The target was an SLH domain-containing protein from Paenibacillus.

Target sequence: MHVKKLIITTSMALLLCSASLHSAMAFDDVNNAQGQVIQELQQQGVLSGIDGNHFAPEKDLSYAQAVTMLVNAFDLNLDTIRFIKMPVPTDMYKNAKDDAWYADALVNSYYNDVKLPQDVHPGAAITREEFAGLLMKTLESKGNFPMIKLEPVTIKDNNQLKPELQGAVQRMLHYQIAELNGDGTFHPQSAITRWDAAQWLAHSLKLMEQKGTTNADQTS

Starting minibinder sequence: MRRHFSPEEQREREAAKRILREILRRARAGSTENARELAELIERTLREDLSAEELWRFPASDEFFAAFARFARDQGKDVAEIYEEAEEA

A model of the two together, with the target as the first chain:
């Protein structure tokens, strides 16, 4: 029973020996490199396409989509919490809908300290700096990561970055989870694309896998 | 254990503390609320002999960089510019 995780991981590796070389093209609207990243995230249940064969890599990511990706990627769950009444999204987010596809994700993220503004519109586009903040908070809650040097990375459009998000973006760049644009900008106020979010998430999961760390091991 | 540093780690810690002291000097010379907040944070960091590891770990890194970014912005600069100036001082 408890060996099932190891057996599943081994079986996935064995399945990659011959057949997986051709599965990277599951979506019609991505190139081969993108397709390999996106397909792996999809197989892990982290994200889905829009309408079967389309990922829409250049489409803006919504807050609801962002939180759902994080909930699925980091297994943000309620297993250790007992409620007399199960919360619904409108308990914390006035513009949410309790019967929407994202309802469970908004509840799960909230109780795992991954919180959106109370007045968020879940279907609105999330910015690059906002997603960076949520991603890094979620990732770094799962373990200890390497010390980084004090020296900040130069960001040409730093004046567009909220001070409260400077640390998250700096750590993200130092860990190579994200890269600056070719002109040295981050575009913190721009909506993040579905592809950029998927790429940053894939890099984060790879970093977490290499460290093999969680804070849960520090139980008394 | 975390207080046991290799010679290279110790040199990096001392270099970081030297840069923090220069940034502190600049913050103390400032008159804004952001300057005061950054100065108090750096004073606490140096008084407690916090390592670079402790300073850069979330959430301490977020608190430091937020205060640092606000201070830098008061001067029309970003954090990297002030860091470079402090390093060269």
């Amino acid at each position: 029973m408890h060996v099932k995780k190891l057996i599943i991981t081994t079986s996935m590796a064995l399945l990659l020996c011959s057949a997986s070389l051709h599965s990277a093209m599951a979506f019609d609207d991505v190139n081969n490199a993108q397709g390999q990243v996106i397909q792996e995230l999809q197989q892990q249940g982290v994200l889905s396409g829009i309408d079967g064969n389309h990922f829409a890599p250049e489409k803006d990511l919504s807050y609801a989509q962002a939180v759902t990706m994080l909930v699925n990627a980091f297994d943000l769950n309620l297993d250790t919490i007992r409620f007399i009444k199960m919360p619904v999204p409108t308990d914390m987010y006035k513009n949410a809908k309790d019967d929407a596809w994202y309802a469970d994700a908004l509840v799960n993220s909230y109780y795992n300290d991954v919180k959106l503004p109370q007045d968020v519109h879940p279907g609105a586009a999330i910015t690059r700096e906002e997603f960076a903040g949520l991603l890094m908070k979620t990732l770094e809650s799962k373990g200890n990561f390497p010390m980084i040097k004090l020296e900040p990375v130069t960001i040409k459009d730093n004046n567009q970055l909220k001070p409260e998000l400077q640390g998250a973006v700096q750590r993200m760049l130092h860990y190579q989870i994200a890269e600056l644009n070719g002109d040295g900008t981050f575009h913190p106020q721009s909506a993040i694309t579905r592809w950029d979010a998927a790429q940053w998430l894939a890099h984060s999961l790879k970093l977490m896998e290499q460290k093999g760390t969680t804070n849960a091991d520090q139980t008394s | 254990m975390r207080r046991h540093f290799s010679p290279e780690e110790q040199r990096e810690r001392e270099a970081a503390k030297r840069i923090l002291r220069e940034i502190l000097r600049r913050a103390r010379a400032g008159s804004t609320e952001n300057a005061r907040e950054l100065a108090e944070l750096i004073e606490r960091t140096l008084r407690e002999d916090l390592s670079a590891e402790e300073l850069w770990r979330f959430p301490a890194s977020d608190e430091f960089f937020a205060a640092f970014a606000r201070f830098a912005r008061d001067q029309g600069k970003d954090v990297a510019e002030i860091y470079e100036e402090a390093e060269e001082a």

All structures and binding outcomes described here were computed, and none was measured.

## Design 1

In our computational screen, W56Y, K77G and E87L together were predicted to strengthen binding. In binder helix 5, Glu87 had sat near the like-charged target Glu151, whereas Leu87 packed against it, plausibly relieving repulsion. In helix 3, Trp56 had rested on target Leu150; Tyr56 instead met target Met147 and Lys149, while binder Ala60 gained contacts with target Ile148, Leu150 and Arg171. Binder position 77 made no steady contact. All three mutations were carried forward in the running best.

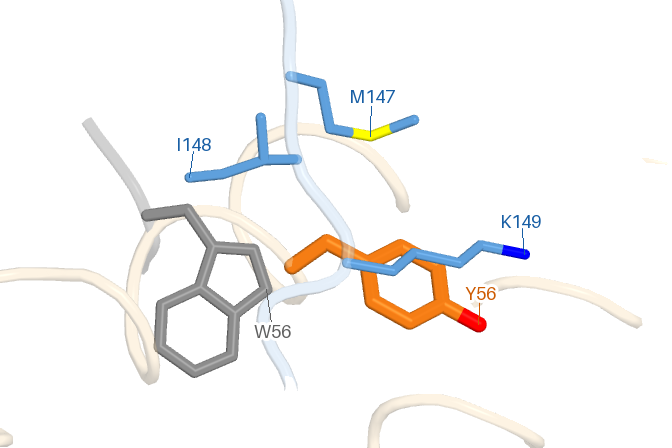
W56Y near target Met147 and Lys149, with the old binder laid onto the new pose (old side chain gray, new orange, target residues blue). Throughout, dashed lines are the polar contacts of just the one model drawn; some don't hold up in repeat predictions, and the text doesn't count them.

## Design 2

Computationally, the binder carrying Y56Q, A69R and L87A bound very unfavorably compared with the running best. No reliable complex was obtained. Binder Ala69, in helix 4, had lain against target Pro163 and Gln166, where arginine may not fit, and the other mutations removed packing surface.

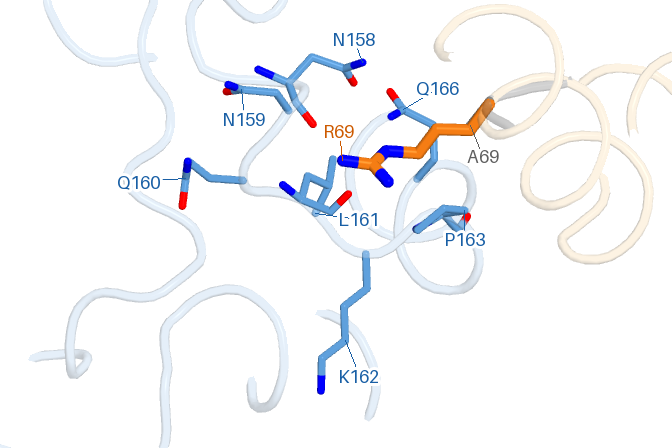
A69R near target Pro163 and Gln166, overlaid on the earlier pose.

## Design 3

On a first computational pass, R70E, V79L and L87I seemed binding-neutral, and they were not retained. Each new side chain kept its predecessor's target partners: Pro163 for binder position 70, Pro152 and Gln166 for 79, and Glu151 for 87. Similar aliphatic residues thus appeared interchangeable at the latter two sites.

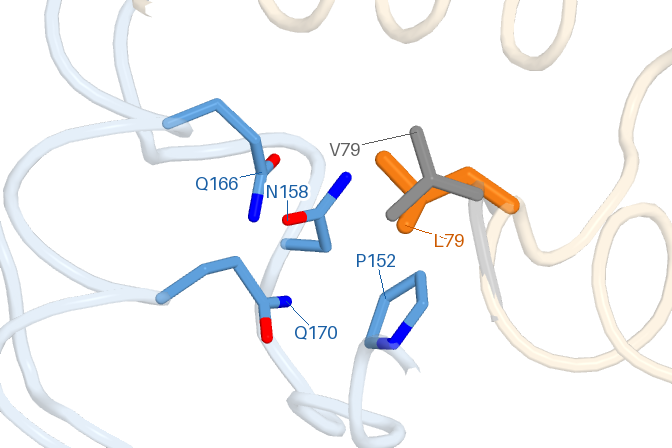
V79L beside target Pro152 and Gln166.

## Design 4

One would expect the Y56F, A60K and F65W variant to bind more weakly than the running best. Binder Phe56 lost the tyrosine's packing on target Met147 and Lys149. Binder Lys60 lost both the alanine's packing and its backbone hydrogen bond to target Arg171, suggesting that a long side chain fitted poorly. In helix 4, Trp65 kept most of the phenylalanine's contacts but lost target Leu150.

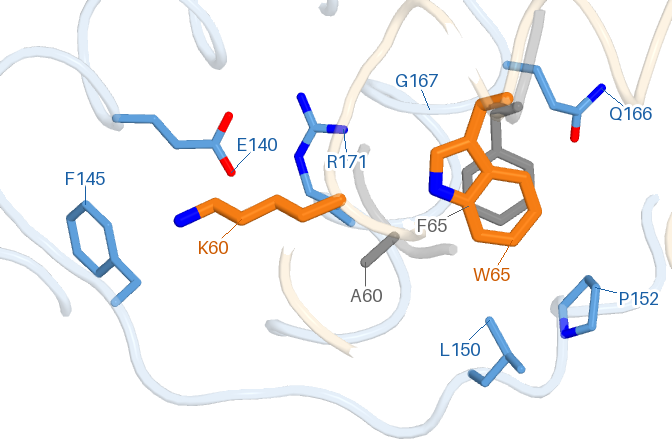
F65W and A60K with target Leu150, Pro152 and Arg171.

## Design 5

Y56W, R57Y and V79F were predicted in our screen to weaken binding greatly. Binder Trp56 lost target Met147, and binder Tyr57 packed there instead, giving up the arginine's hydrogen bond to the target Phe145 backbone. Binder Phe79 additionally reached target Asn158 and Gln170, so broader contact did not guarantee a better prediction.

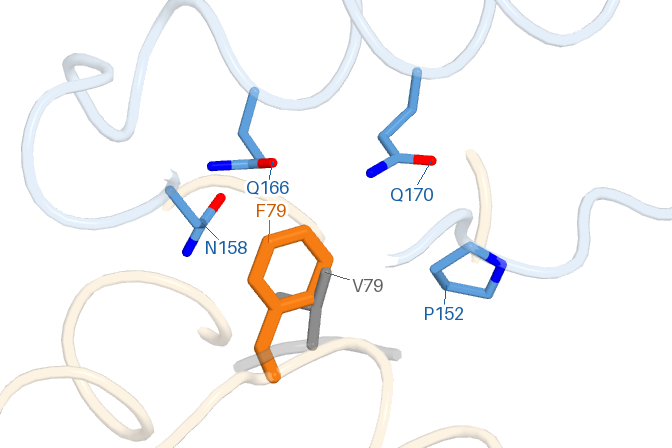
V79F among target Pro152, Asn158, Gln166 and Gln170.

## Design 6

As modelled, the binder carrying E12Y, F65I and A69L bound far less favorably than the running best and could not be placed with confidence. Binder Glu12, in helix 1, had formed a salt bridge with target Lys149, which tyrosine cannot make. Binder Phe65 had covered target Leu150, Pro152, Gln166, Gly167 and Gln170, a surface that may suit a flat ring better than branched isoleucine.

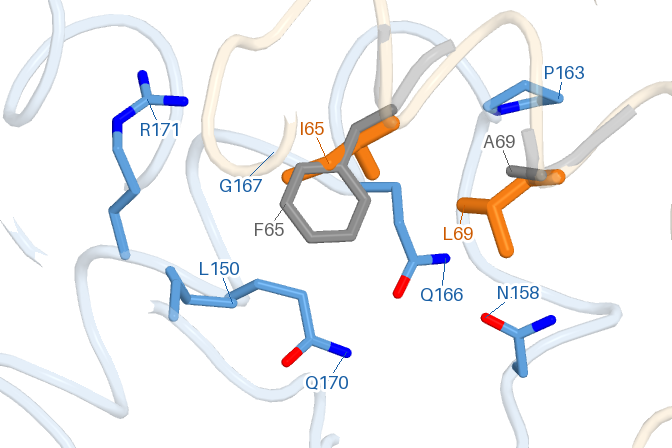
F65I and A69L near target Pro163 and Gly167, overlaid on the earlier pose.

## Design 7

In a quick prediction, F65I, A69Q and Y83I seemed to hurt binding severely. No dependable pose emerged. The binder lost the rings of both Phe65 and Tyr83, the latter having packed on target Glu151 and Pro152, which probably left that proline poorly covered.

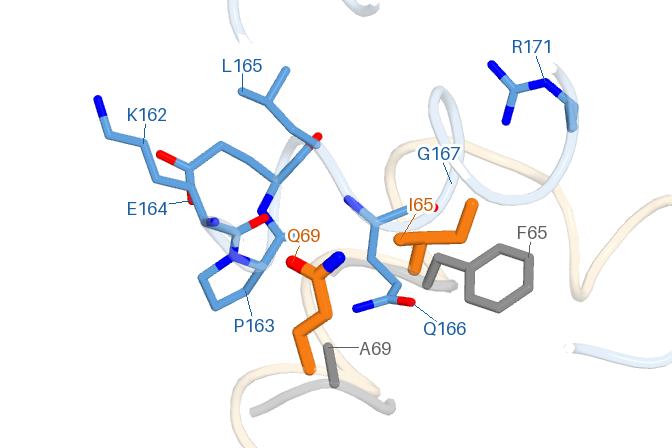
F65I and A69Q near target Pro163, Gln166 and Gly167, overlaid on the earlier pose.

## Design 8

The F65I, D78N and A80M variant would be expected to bind far more weakly than the running best. Its placement was uncertain. Binder Ala80 had fitted against target Pro152, Val153 and Thr154, where methionine may be too large, while the binder's loop residue Asp78 had only grazed the target. Every design with F65I lacked a reliable pose, although that mutation was never tested alone.

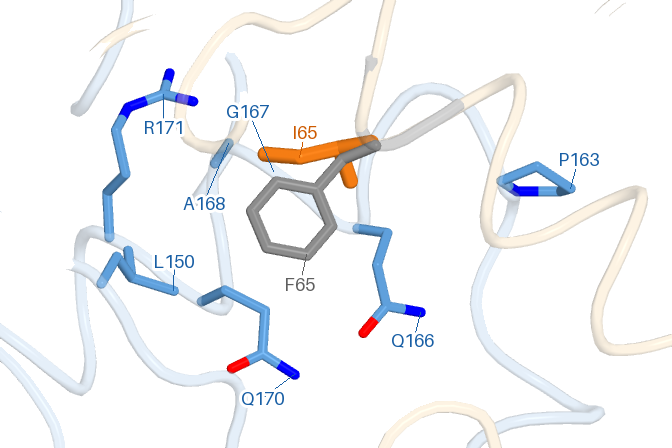
F65I near target Leu150, Gly167 and Gln170, overlaid on the earlier pose.

## Design 9

Our screen predicted that E53Q, R73E and D78E would weaken binding greatly. Binder Arg73, in helix 4, had donated hydrogen bonds to the backbone of target Asn158 and Leu161. Glutamate cannot do so, and it merely brushed target Pro163. Binder Gln53 largely lost target Met147, and the packing of binder Glu78 on target Asn158 evidently did not compensate.

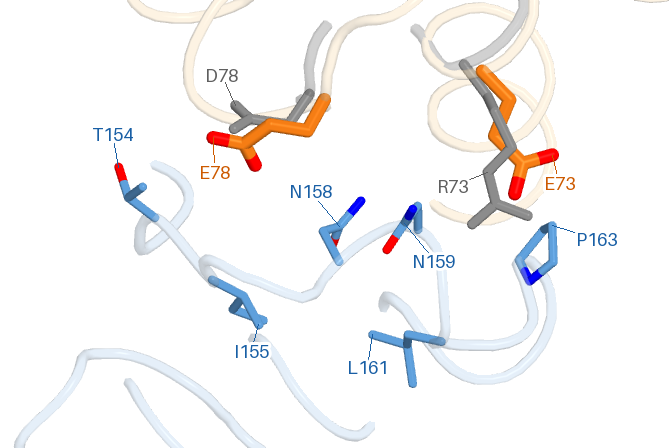
R73E and D78E with target Asn158, Leu161 and Pro163.

## Design 10

Computationally, the binder carrying Y56H, R57Q and V79R bound much less favorably than the running best, with no trustworthy pose. Binder Val79 had packed on target Pro152 and Gln166, so arginine may have forced a charge into a site suited to nonpolar residues. The helix 3 mutations could also have contributed.

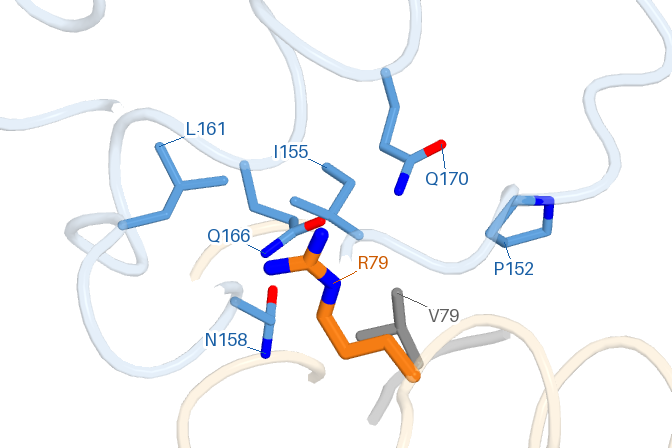
V79R near target Pro152 and Gln166, overlaid on the earlier pose.

## Design 11

At first pass, E53R, R57L and F65Y seemed to hurt predicted binding. Binder Arg53 took over the hydrogen bond to the target Phe145 backbone, while binder Leu57 made no steady contact. Binder Tyr65 kept all the phenylalanine's partners. Elsewhere, binder Glu12 and Leu87 lost target Lys149 and Glu151, respectively, which may explain the decline.

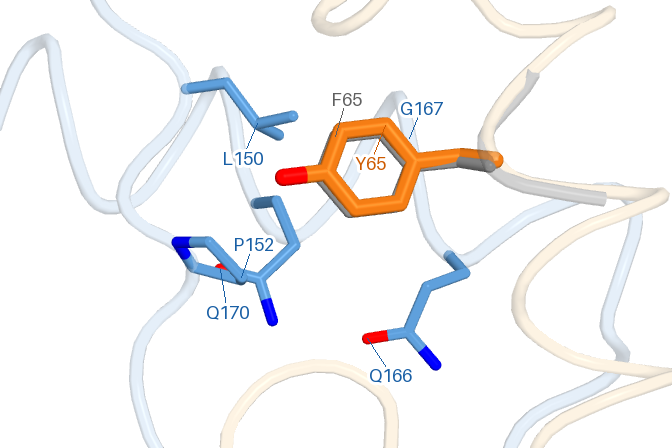
F65Y against target Leu150, Pro152 and Gly167.

## Design 12

One would expect the F65Y, A80S and Y83F variant to bind much more weakly than the running best. Local contacts did not explain this well, since both rings stayed packed and binder Ser80 gained a hydrogen bond to target Thr154. However, the binder's Glu12 salt bridge disappeared, as did packing by binder Ala60 on target Ile148 and binder Val79 on target Gln166.

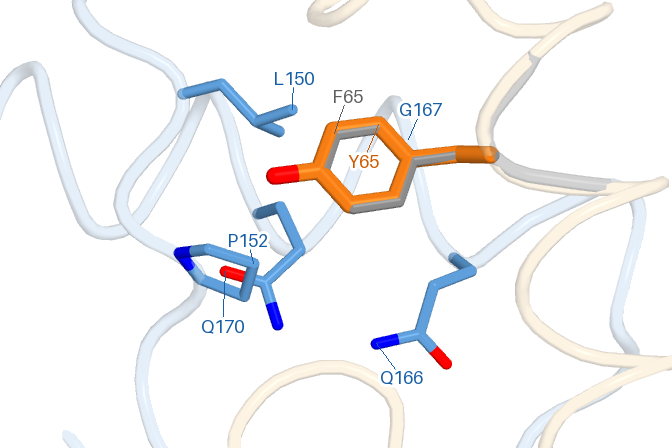
F65Y beside target Pro152, Gln166 and Gln170.

## Design 13

In our screen, D62S, A69D and D78S were predicted to weaken binding sharply, and the complex could not be modelled reliably. Binder Asp62, in helix 4, had paired with target Arg171 and hydrogen-bonded to the target Ala168 backbone. Serine cannot form that salt bridge, and binder Asp69 probably placed an unwelcome charge against target Pro163.

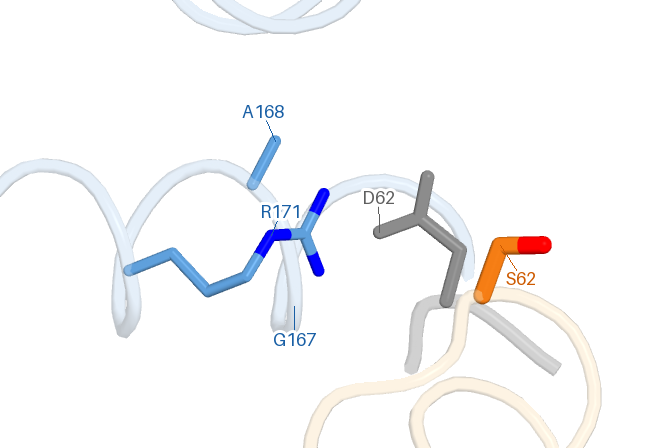
D62S near target Ala168 and Arg171, overlaid on the earlier pose.

## Design 14

By computation, the binder carrying E53Y, R57N and Y83L bound very unfavorably relative to the running best. Its pose was doubtful. Binder Asn57 was probably too short to reach the target Phe145 backbone as arginine had, and binder Leu83 lacked the ring that had lain on target Glu151 and Pro152.

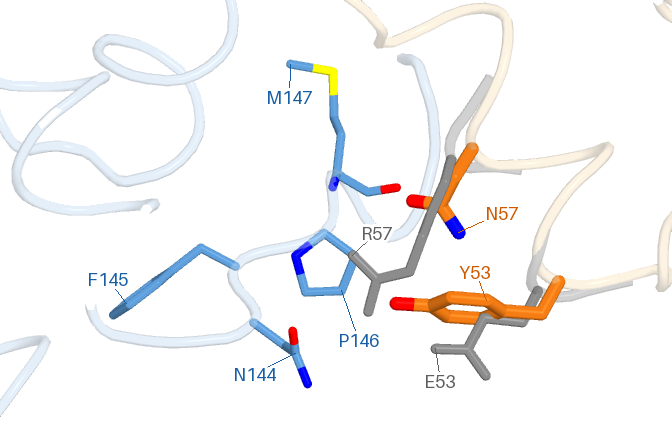
R57N and E53Y with target Phe145 and Met147.

## Design 15

On a quick computational look, A52F, Y56N and A80Y seemed to hurt binding greatly. Binder Phe52 reached target Leu150, which binder Ala60 lost, and binder Asn56 exchanged target Met147 and Lys149 for Ile148. Binder Tyr80 kept only target Thr154 of the alanine's partners. Together, these changes suggested that the binder had shifted.

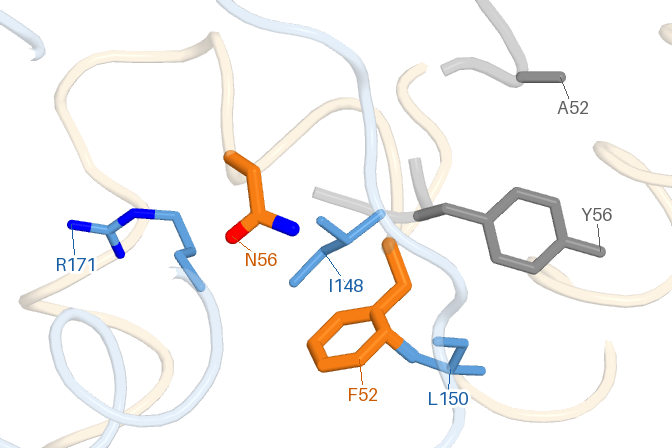
Y56N and A52F near target Ile148 and Leu150, with the old binder laid onto the new pose.

## Design 16

The R57L, R70A and D78E variant would be expected to bind far more weakly than the running best. Binder Leu57 packed on target Met147 but lost the hydrogen bond to target Phe145, and binder Ala70 no longer reached target Pro163. The binder's Glu12 salt bridge also disappeared. A new hydrogen bond from binder Glu78 to target Thr154 apparently did not offset these losses.

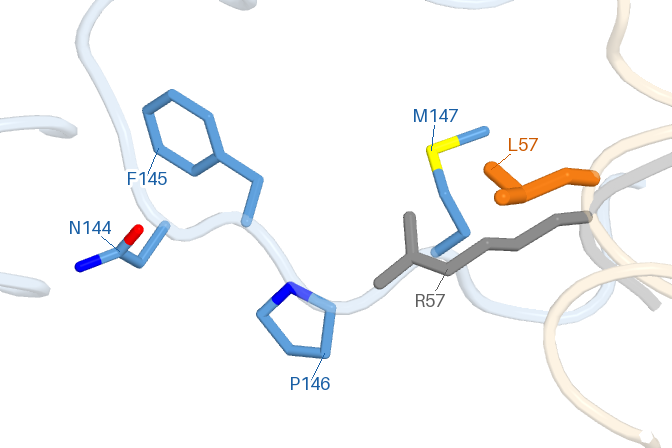
R57L beside target Phe145 and Met147.

## Design 17

In our computational screen, P59L, E84R and E88R were predicted to strengthen binding. Contacts offered little explanation: none of these binder positions had steadily touched the target, and afterward only Arg84 grazed target Thr154. Binder Arg57 gained target Met147, while binder Ala60 lost target Ile148. Replacing proline may have steadied helix 3, and the helix 5 arginines may have improved charge complementarity. All three mutations were carried forward.

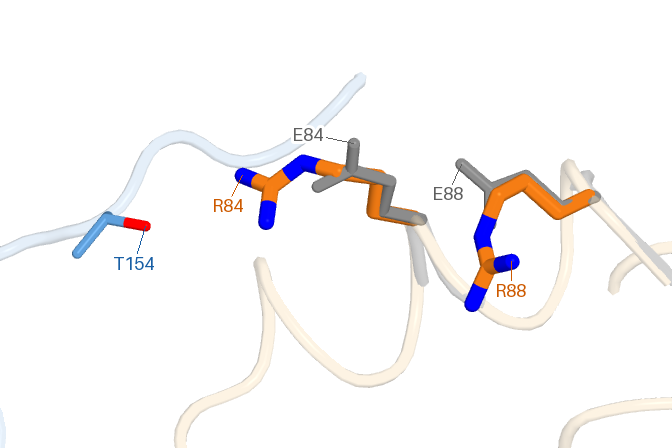
E84R and E88R with target Thr154.

## Design 18

Computationally, the binder carrying E12Q, D62L and A80G bound far less favorably than the running best, and no reliable complex emerged. The mutations removed the charges that had paired with target Lys149 and Arg171, along with the methyl group beside target Pro152, Val153 and Thr154.

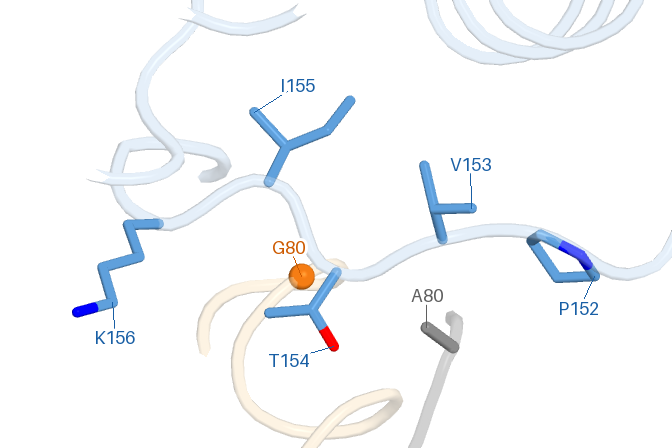
A80G near target Pro152, Val153 and Thr154, overlaid on the earlier pose.

## Final design and target preferences

Design 17 was the best overall and was predicted to bind far better than the starting minibinder, through a confidently modelled interface. It carried W56Y, P59L, K77G, E84R, E87L and E88R.

Final sequence: MRRHFSPEEQREREAAKRILREILRRARAGSTENARELAELIERTLREDLSAEELYRFLASDEFFAAFARFARDQGGDVAEIYREALRA

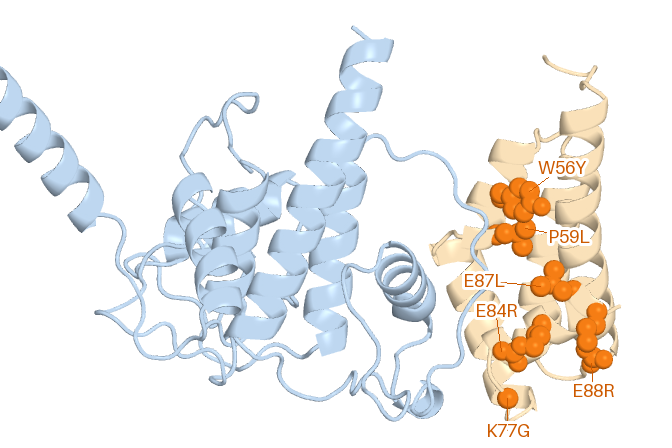
The final complex, with the target pale blue, the binder pale orange and side chains that differ from the start as orange spheres.

Because mutations were always tested in groups, preferences at single positions remained inferences. The predictions favored nonpolar packing around target Leu150, Pro152 and Gly167, supplied by binder Phe65, Tyr83 and valine or leucine at 79. They favored small alanines at binder positions 60, 69 and 80, tyrosine at 56 against target Met147 and Lys149, and leucine or isoleucine at binder position 87 beside target Glu151.

Around this patch, they favored binder Asp62 and Glu12 paired with target Arg171 and Lys149, and binder Arg57 and Arg73 donating hydrogen bonds to the target backbone. They disfavored designs that replaced binder Phe65, even with another aromatic residue, enlarged the closely packed alanines, or removed these charged anchors.